Substitutions in a nanobody designed against YbeY

The target is the bacterial endoribonuclease YbeY: MPEVINNQRKIKINNKVFQTFAKVALEKIGETEGKNFTVAFVSDRKMRELNNNFRGKNLTTDVLSFTFEADKFETENDILSDIAISLEQAERQAQDNKSDLETEIKQLILHGILHLCGYDHETDNGEMNKRELELREVLEIN

The starting nanobody is: QVQLQESGGGLVQPGGSLRLSCAASGTSISNKVLGWYRQAPGKERELVASIYGKGATLYAESVEGRFTISRDNVKNTLYLQMNSLKPEDTAMYYCRDRATGSWGQGTQVTVSS

This is the structural model for those sequences.
């Protein structure tokens, strides 16, 4: 079961909406292969801390995914990883896109899931964008 | 192969504190993604806190500001410091190596007046 953790207080949300969405996303996105993931809602400050710890960056991003480092003698296939989303950034993007916040957050969750599944829109030939648009239709988050 | 053993649970009054320990053997916990989970009777197991390889931490909203996850690489041990405990914190607490999915056996925390 995927889990959604609200680790910030600045943006008011109904966390249950996103817990339900994450369950549906796990079922509908075959690339997950049923592996669990965690979504963490964080502040801009927490996001900068996470980026600084992992990438040497002190910048806020809308999505940050973590790859678990498994012991070389263990199977790595039961867990995809974690997705961190800054809700302050999500709110700014929703305003810029003239869309509602809940839809923006769901789109960011989907985007993060695809990264955990190995998509990389910076180095691909459009495969991630195409798959993301298909899944937005399936998940009803256009 | 990998074994995780929790300790430090017990009965405590509301407002009290406990420190849970999770001793690891068969692998180093250095740079691993680790977590504390809890399961109250009749409830699903839930993530309480996570610590990532370079030390970033995440907490469930219900425990933010009261609980602190940490690790000691020399002792190969994960900790959960629990302050300002509430009856709602009553549960079996488990540590987990989140990369391999390995679980500890659990330690009971009971918060009751």
């Amino acid at each position: 079961m995927p889990e959604v953790i609200n680790n910030q207080r600045k943006i008011k949300i109904n966390n249950k909406v996103f817990q339900t969405f994450a369950k549906v996303a796990l079922e509908k996105i075959g690339e997950t292969e049923g592996k669990n993931f965690t979504v963490a809602f964080v502040s801009d400050r927490k996001m900068r801390e996470l980026n600084n710890n992992f990438r040497g960056k002190n910048l806020t991003t809308d999505v940050l995914s973590f790859t678990f480092e498994a012991d070389k003698f263990e199977t790595e296939n039961d867990i995809l990883s974690d997705i961190a989303i800054s809700l302050e950034q999500a709110e700014r993007q929703a305003q810029d896109n003239k869309s509602d916040l809940e839809t923006e957050i769901k789109q960011l969750i989907l985007h993060g899931i695809l990264h955990l599944c190995g998509y990389d829109h910076e180095t691909d030939n459009g495969e991630m964008n195409k798959r993301e648009l298909e899944l937005r239709e399936v998940l009803e988050i256009n | 192969q990998v074994q995780l053993q929790e300790s430090g649970g017990g009965l405590v009054q509301p407002g009290g504190s406990l420190r849970l320990s999770c001793a690891a053997s068969g692998t180093s916990i250095s740079n691993k993604v680790l977590g504390w989970y809890r399961q109250a009777p009749g409830k699903e197991r839930e993530l309480v806190a996570s610590i990532y390889g370079k030390g970033a931490t995440l907490y469930a909203e219900s425990v933010e500001g009261r609980f602190t996850i940490s690790r000691d690489n020399v002792k190969n041990t994960l900790y959960l410091q629990m302050n300002s405990l509430k009856p709602e914190d009553t549960a079996m607490y488990y540590c987990r190596d989140r990369a391999t999915g390995s679980w500890g056996q659990g330690t009971q925390v009971t918060v009751s007046s």

The structures and binding effects described here, however plausible, are computed predictions and not measurements.

There is reason to expect that N31R makes binding to the target much stronger. Neither the old asparagine nor the new arginine at this CDR1 position keeps a steady contact with YbeY, so the contacts do not explain the gain. The added positive charge may be drawn toward acidic target residues such as Glu69. This mutant becomes the parent, the design on which further substitutions are made and against which they are judged.

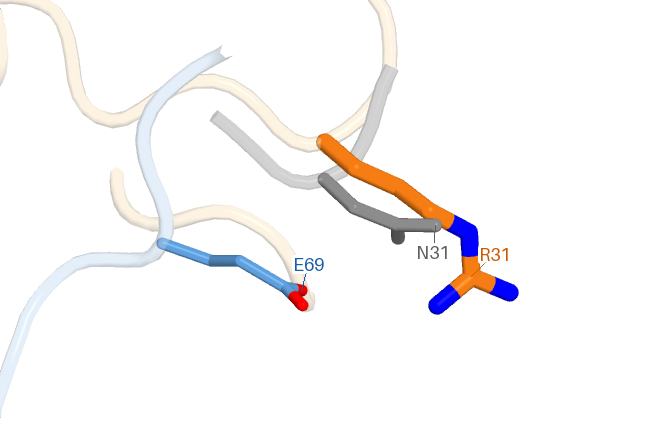
N31R is shown near target Glu69, with the old side chain gray, the new one orange and the target residue blue. Dashes in these pictures mark polar contacts in a single prediction; a bond that most other predictions lack is treated as absent in the text.

Predicted binding with T57E/L58N/R96D worsens sharply. In the parent's CDR2, the Thr57 backbone hydrogen-bonds to target Lys46, and Leu58 rests against target Asn7 and Lys46. In CDR3, Arg96 forms a salt bridge with target Glu3. The mutant cannot be placed reliably on YbeY. Reversing the charge opposite a glutamate is a plausible cause, though the three substitutions cannot be separated here. The parent stays.

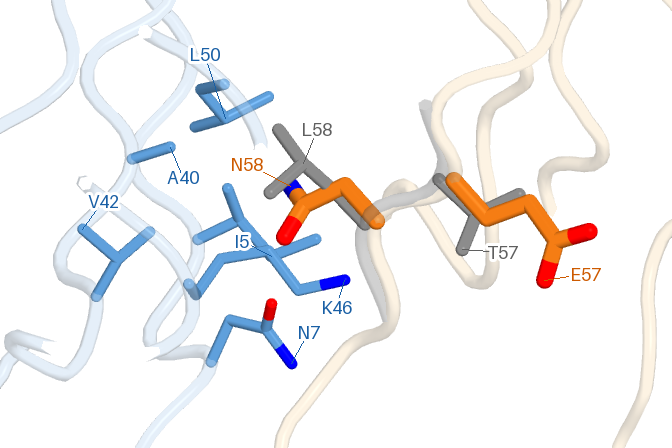
T57E and L58N are laid onto the parent's pose, near target Asn7, Ala40 and Lys46.

Variant R96G is predicted to be strongly affinity-lowering. Glycine has no side chain to continue the salt bridge with target Glu3, and no dependable binding arrangement emerges. Losing the arginine is thus damaging even without a charge reversal, although extra backbone flexibility may contribute. The substitution is dropped.

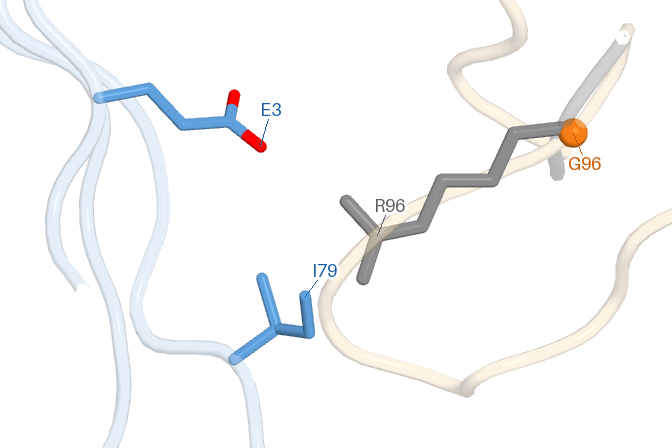
R96G is laid onto the parent's pose, beside target Glu3 and Ile79.

R96Y can be expected to make binding much weaker. Tyrosine is large and can form hydrogen bonds, but it offers target Glu3 no positive charge, and the mutant's position on YbeY is uncertain. Taken with glycine, this suggests that the site needs the charge of arginine and that bulk is not enough. The parent keeps Arg96.

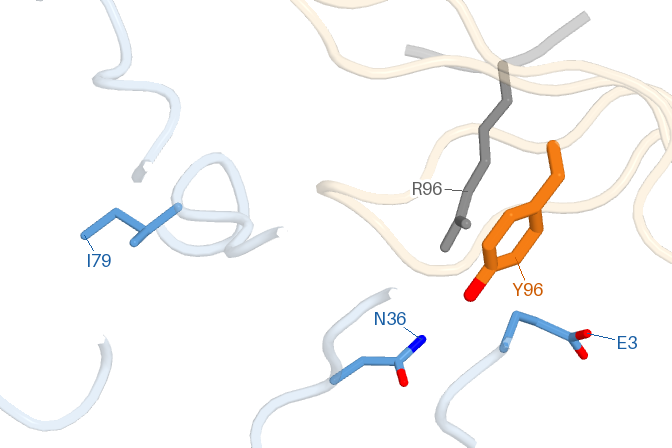
R96Y is shown with target Glu3, Asn36 and Ile79.

Modelled binding with L58I worsens. The parent's Leu58 lies against target Asn7 and Lys46, whereas isoleucine meets target Ile5 and Asn7. The two side chains match in size and are both hydrophobic, but isoleucine branches closer to the backbone, so shape probably matters at this CDR2 position. Leucine is retained.

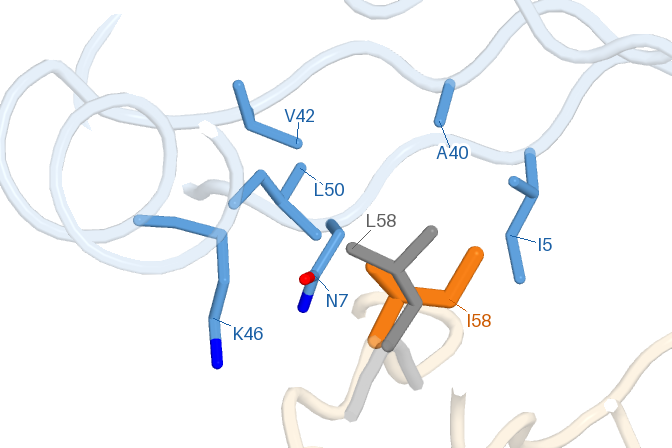
L58I is shown among target Ile5, Asn7, Ala40 and Lys46.

Variant T100I is computed to be affinity-lowering. Thr100 in CDR3 only grazes target Glu74, and isoleucine does no more than brush target Glu74 and Asp78. Meanwhile, binder Ala99 loses its contact with target Phe68. A hydrophobic group may suit these acidic surroundings poorly and unsettle its neighbor in the loop. The parent is unchanged.

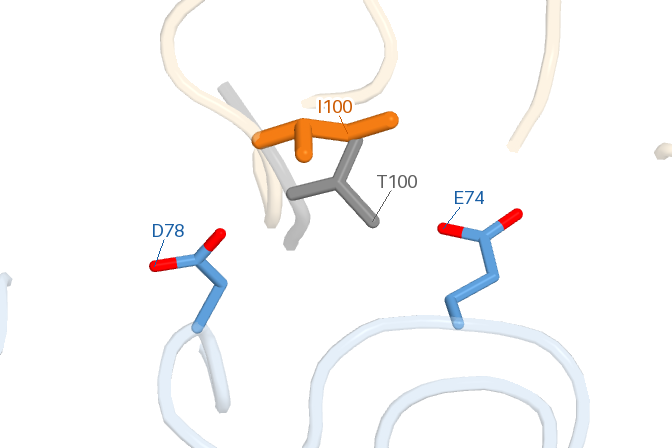
T100I is shown near target Glu74 and Asp78, with the parent laid onto the mutant's pose.

There is reason to expect that G55D weakens binding greatly. Gly55 in CDR2 makes only glancing contact with target Asn53, yet the aspartate mutant finds no convincing fit. Glycine permits tight turns and takes up little room, so a charged side chain might distort the loop or crowd the interface. Glycine stays.

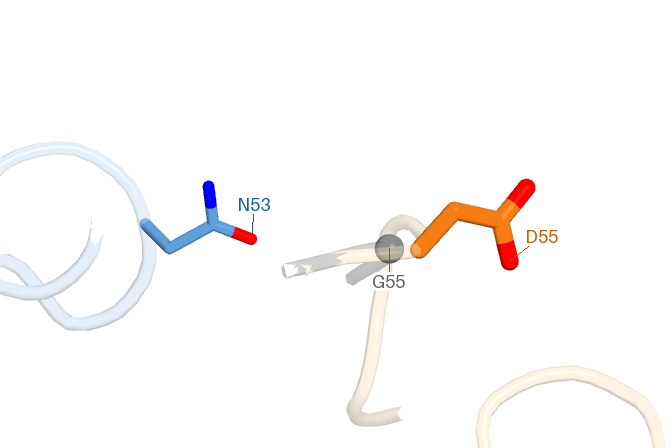
G55D is laid onto the parent's pose, next to target Asn53.

Predicted binding with A99N improves. Alanine at this CDR3 position sits against target Phe68. Asparagine preserves that contact and adds a hydrogen bond to the backbone of target Glu69. Its neutral amide can engage a backbone group without bringing negative charge to this acidic loop, which may account for the gain. A99N joins N31R in the parent.

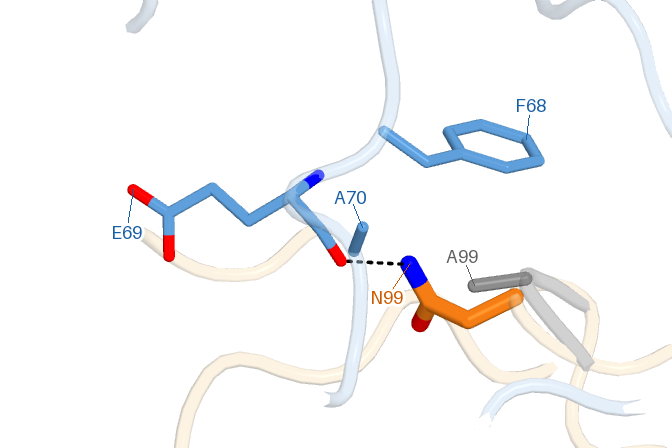
A99N is shown with target Phe68, Glu69 and Ala70.

Variant T57S/L58Q/G101L is predicted to lower affinity severely. In the parent, Thr57 bonds through its backbone to target Lys46, Leu58 contacts target Asn7 and Lys46, and Gly101 in CDR3 skims target Ile79. The mutant has no trustworthy placement. A polar group replacing leucine, or bulk replacing glycine, could be responsible, but no substitution is isolated. None is carried forward.

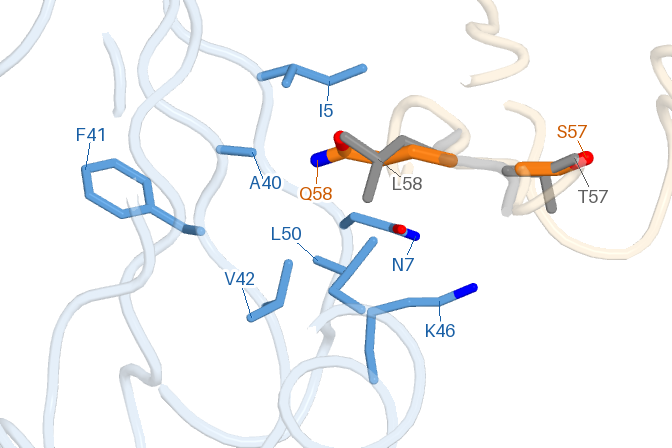
T57S and L58Q are laid onto the parent's pose, near target Ile5, Asn7, Ala40 and Lys46.

Y52K is expected to make binding far weaker. Tyr52 in CDR2 nestles against target Phe54, Phe68 and Asp82, and hydrogen-bonds to that aspartate. Lysine could in principle pair with the acid, but the modelled complex becomes unreliable. A flexible charged chain is probably a poor replacement for a flat ring among phenylalanines. The parent keeps its tyrosine.

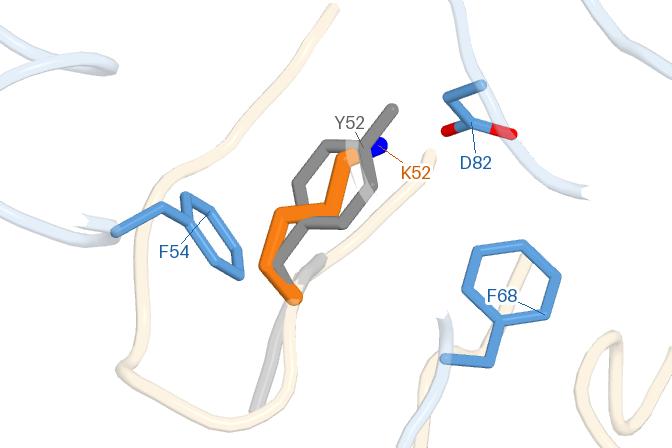
Y52K is laid onto the parent's pose, among target Phe54, Phe68 and Asp82.

Computed binding with G53N holds about level. The CDR2 glycine has no lasting target contact, while the new asparagine hydrogen-bonds to target Asn53, as the backbone of binder Gly55 now does too. In exchange, target Glu3 loses its hydrogen bond with binder Tyr37 and its salt bridge with binder Arg96, and binder Tyr52 no longer presses against target Asp82. Gains and losses appear to cancel, and the parent stays.

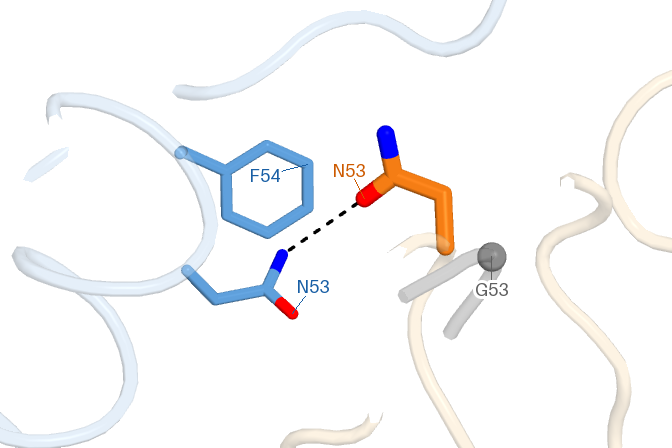
The binder's G53N is shown beside target Asn53 and Phe54.

Variant S28T/A56P/Y59I is predicted to be affinity-enhancing. Position 28 in CDR1 has no steady target contact with either residue, and position 59 in CDR2 keeps its backbone hydrogen bond to target Asn7. Also in CDR2, Ala56 meets only target Asn53, whereas proline reaches target Glu49 and Leu50 as well. Its rigid ring may fit this helix and steady the binder's loop, although the credit cannot go to one substitution.

Nearby contacts also change. Binder Leu58 trades target Lys46 for the hydrophobic Ile5 and Ala40, binder Glu61 settles against target Asn6, and binder Glu64 loses a hydrogen bond to target Asn7. All three substitutions enter the parent.

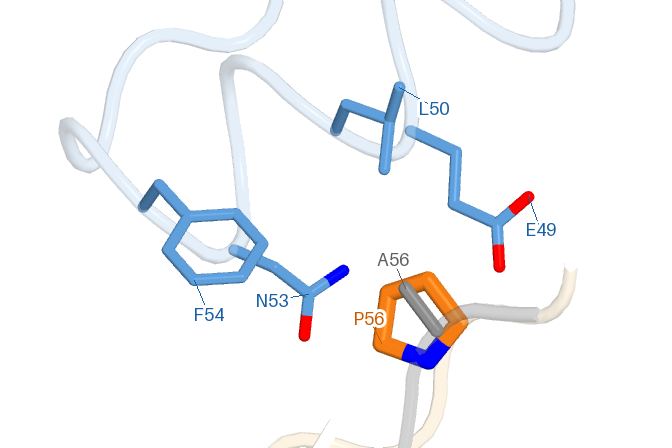
A56P is shown with target Glu49, Leu50, Asn53 and Phe54.

There is reason to expect that V33L makes binding much weaker. Both valine and leucine at this CDR1 position contact target Phe68. With leucine, however, binder Arg98 loses its contact with that ring while binder Tyr52 gains one, and binder Leu58 moves from target Ala40 to Lys46. One extra carbon seems enough to disturb a closely fitted patch. Valine is retained.

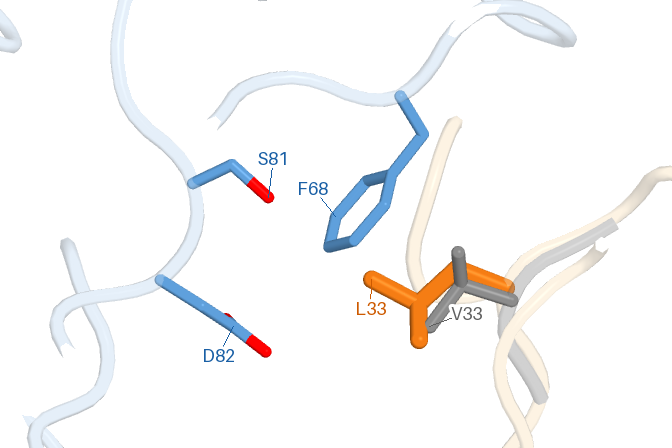
V33L is shown with target Phe68, Ser81 and Asp82.

Modelled binding with R98Y worsens greatly. Arg98 in CDR3 hydrogen-bonds to target Thr38, lies along target Phe68 and forms a salt bridge with target Asp82. Tyrosine might imitate the packing but cannot supply the charge, which may be why the mutant has no well-defined seat on YbeY. The arginine stays.

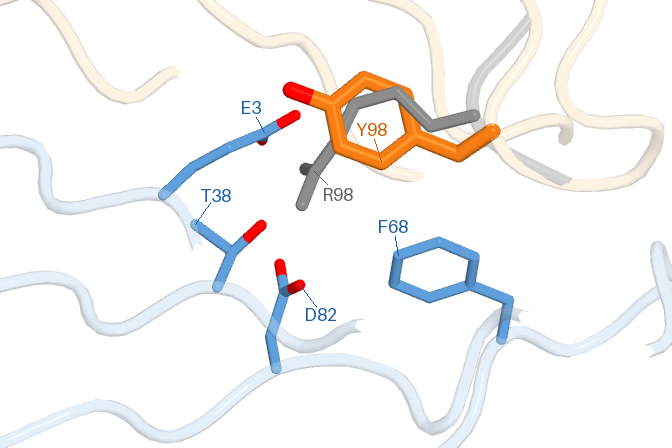
R98Y is laid onto the parent's pose, near target Thr38, Phe68 and Asp82.

Variant K32Y is computed to be strongly affinity-lowering. Lys32 in CDR1 forms a salt bridge with target Glu74, and with a neutral ring in its place the arrangement of the complex is uncertain. The likely lesson is that this acidic stretch of YbeY favors a positive partner. The parent keeps lysine.

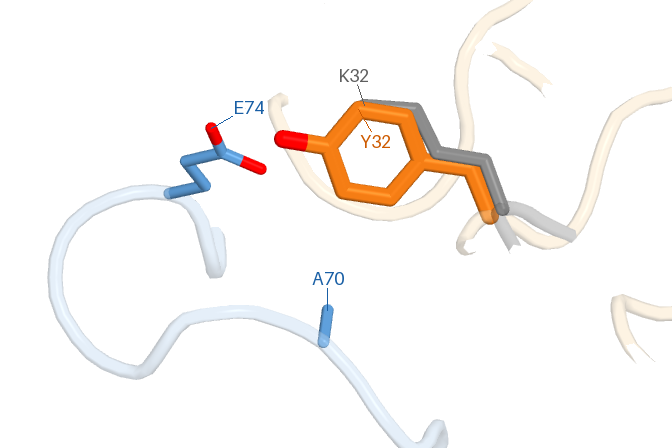
K32Y is laid onto the parent's pose, beside target Ala70 and Glu74.

N99D can be expected to weaken binding greatly. The parent's Asn99 rests against target Phe68 and Ala70, but aspartate holds no stable contact, and the nanobody shifts. Binder Tyr52 leaves target Leu50, binder Pro56 leaves target Glu49, and binder Glu64 loses its backbone hydrogen bond to target Arg9. Since aspartate and asparagine are nearly alike in shape, repulsion from the acidic target loop is a reasonable inference. Asparagine stays.

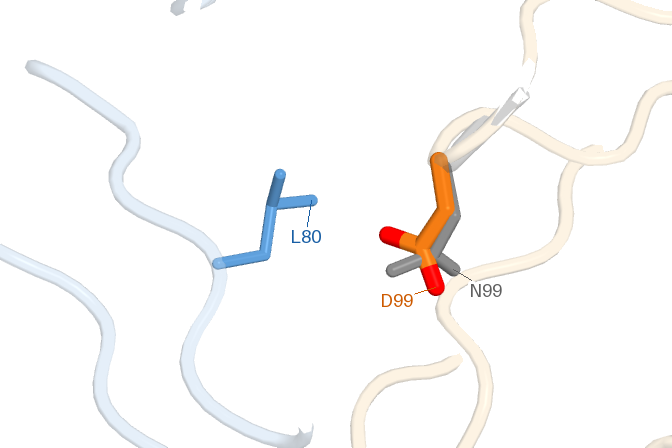
N99D is shown near target Leu80, with the parent laid onto the mutant's pose.

Predicted binding with V33F/L58Q/N99H worsens sharply. The parent's Val33 and Asn99 both touch target Phe68, the latter also meeting target Ala70, while its Leu58 contacts target Ile5, Asn7 and Ala40. The mutant cannot be positioned with confidence. Two new rings may crowd the phenylalanine, and glutamine may suit the leucine's site poorly, but their separate effects are unknown. The parent is unchanged.

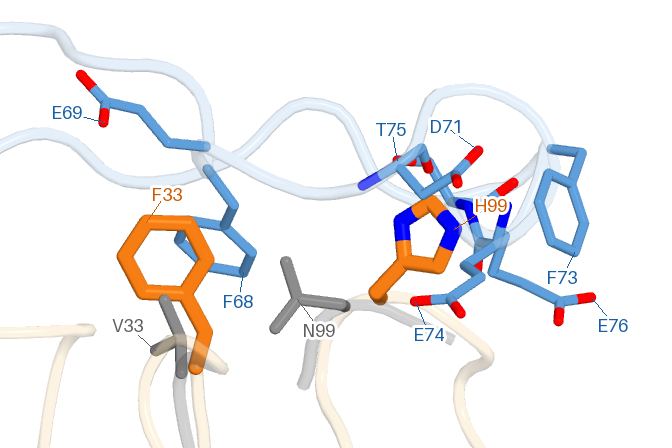
V33F and N99H are laid onto the parent's pose, near target Phe68, Glu69, Phe73 and Glu74.

The best design carries S28T/N31R/A56P/Y59I/A99N and is predicted to bind far better than the starting nanobody, through a confidently modelled interface. Its sequence is: QVQLQESGGGLVQPGGSLRLSCAASGTTISRKVLGWYRQAPGKERELVASIYGKGPTLIAESVEGRFTISRDNVKNTLYLQMNSLKPEDTAMYYCRDRNTGSWGQGTQVTVSS

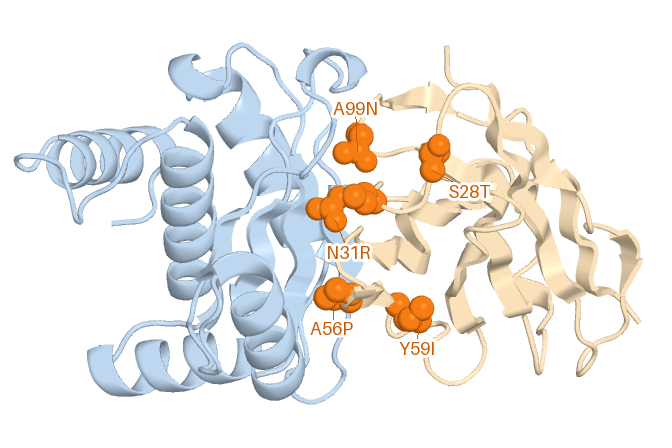
The whole final complex is shown with the target pale blue, the binder pale orange and the side chains that differ from the start as orange spheres.

The predictions favor a binder that meets YbeY's acids with positive side chains: Lys32 for target Glu74, Arg96 for target Glu3 and Arg98 for target Asp82. They also favor binder Arg31, although it has no steady partner. Around target Phe54, Phe66 and Phe68, they prefer an aromatic Tyr52, a compact Val33 and a neutral, polar Asn99 on the binder.

In CDR2, the favored pattern is glycine at 55 and leucine at 58, with Pro56 against the target helix, though proline is tested only alongside Thr28 and Ile59. Binder positions 57 and 59 contribute backbone hydrogen bonds. The framework, untested by substitution, completes the modelled interface: Tyr37 meets target Glu3, Leu47 and Ala60 cover target Ile5, and Glu61 and Glu64 pair with target Arg9.

The predictions argue against replacing the binder's salt-bridging lysine and arginines or its Tyr52, placing aspartate at 55 or 99, enlarging Val33, or putting isoleucine at 100. Even conservative exchanges such as V33L and L58I lower predicted affinity, so this surface appears to select for shape as well as charge.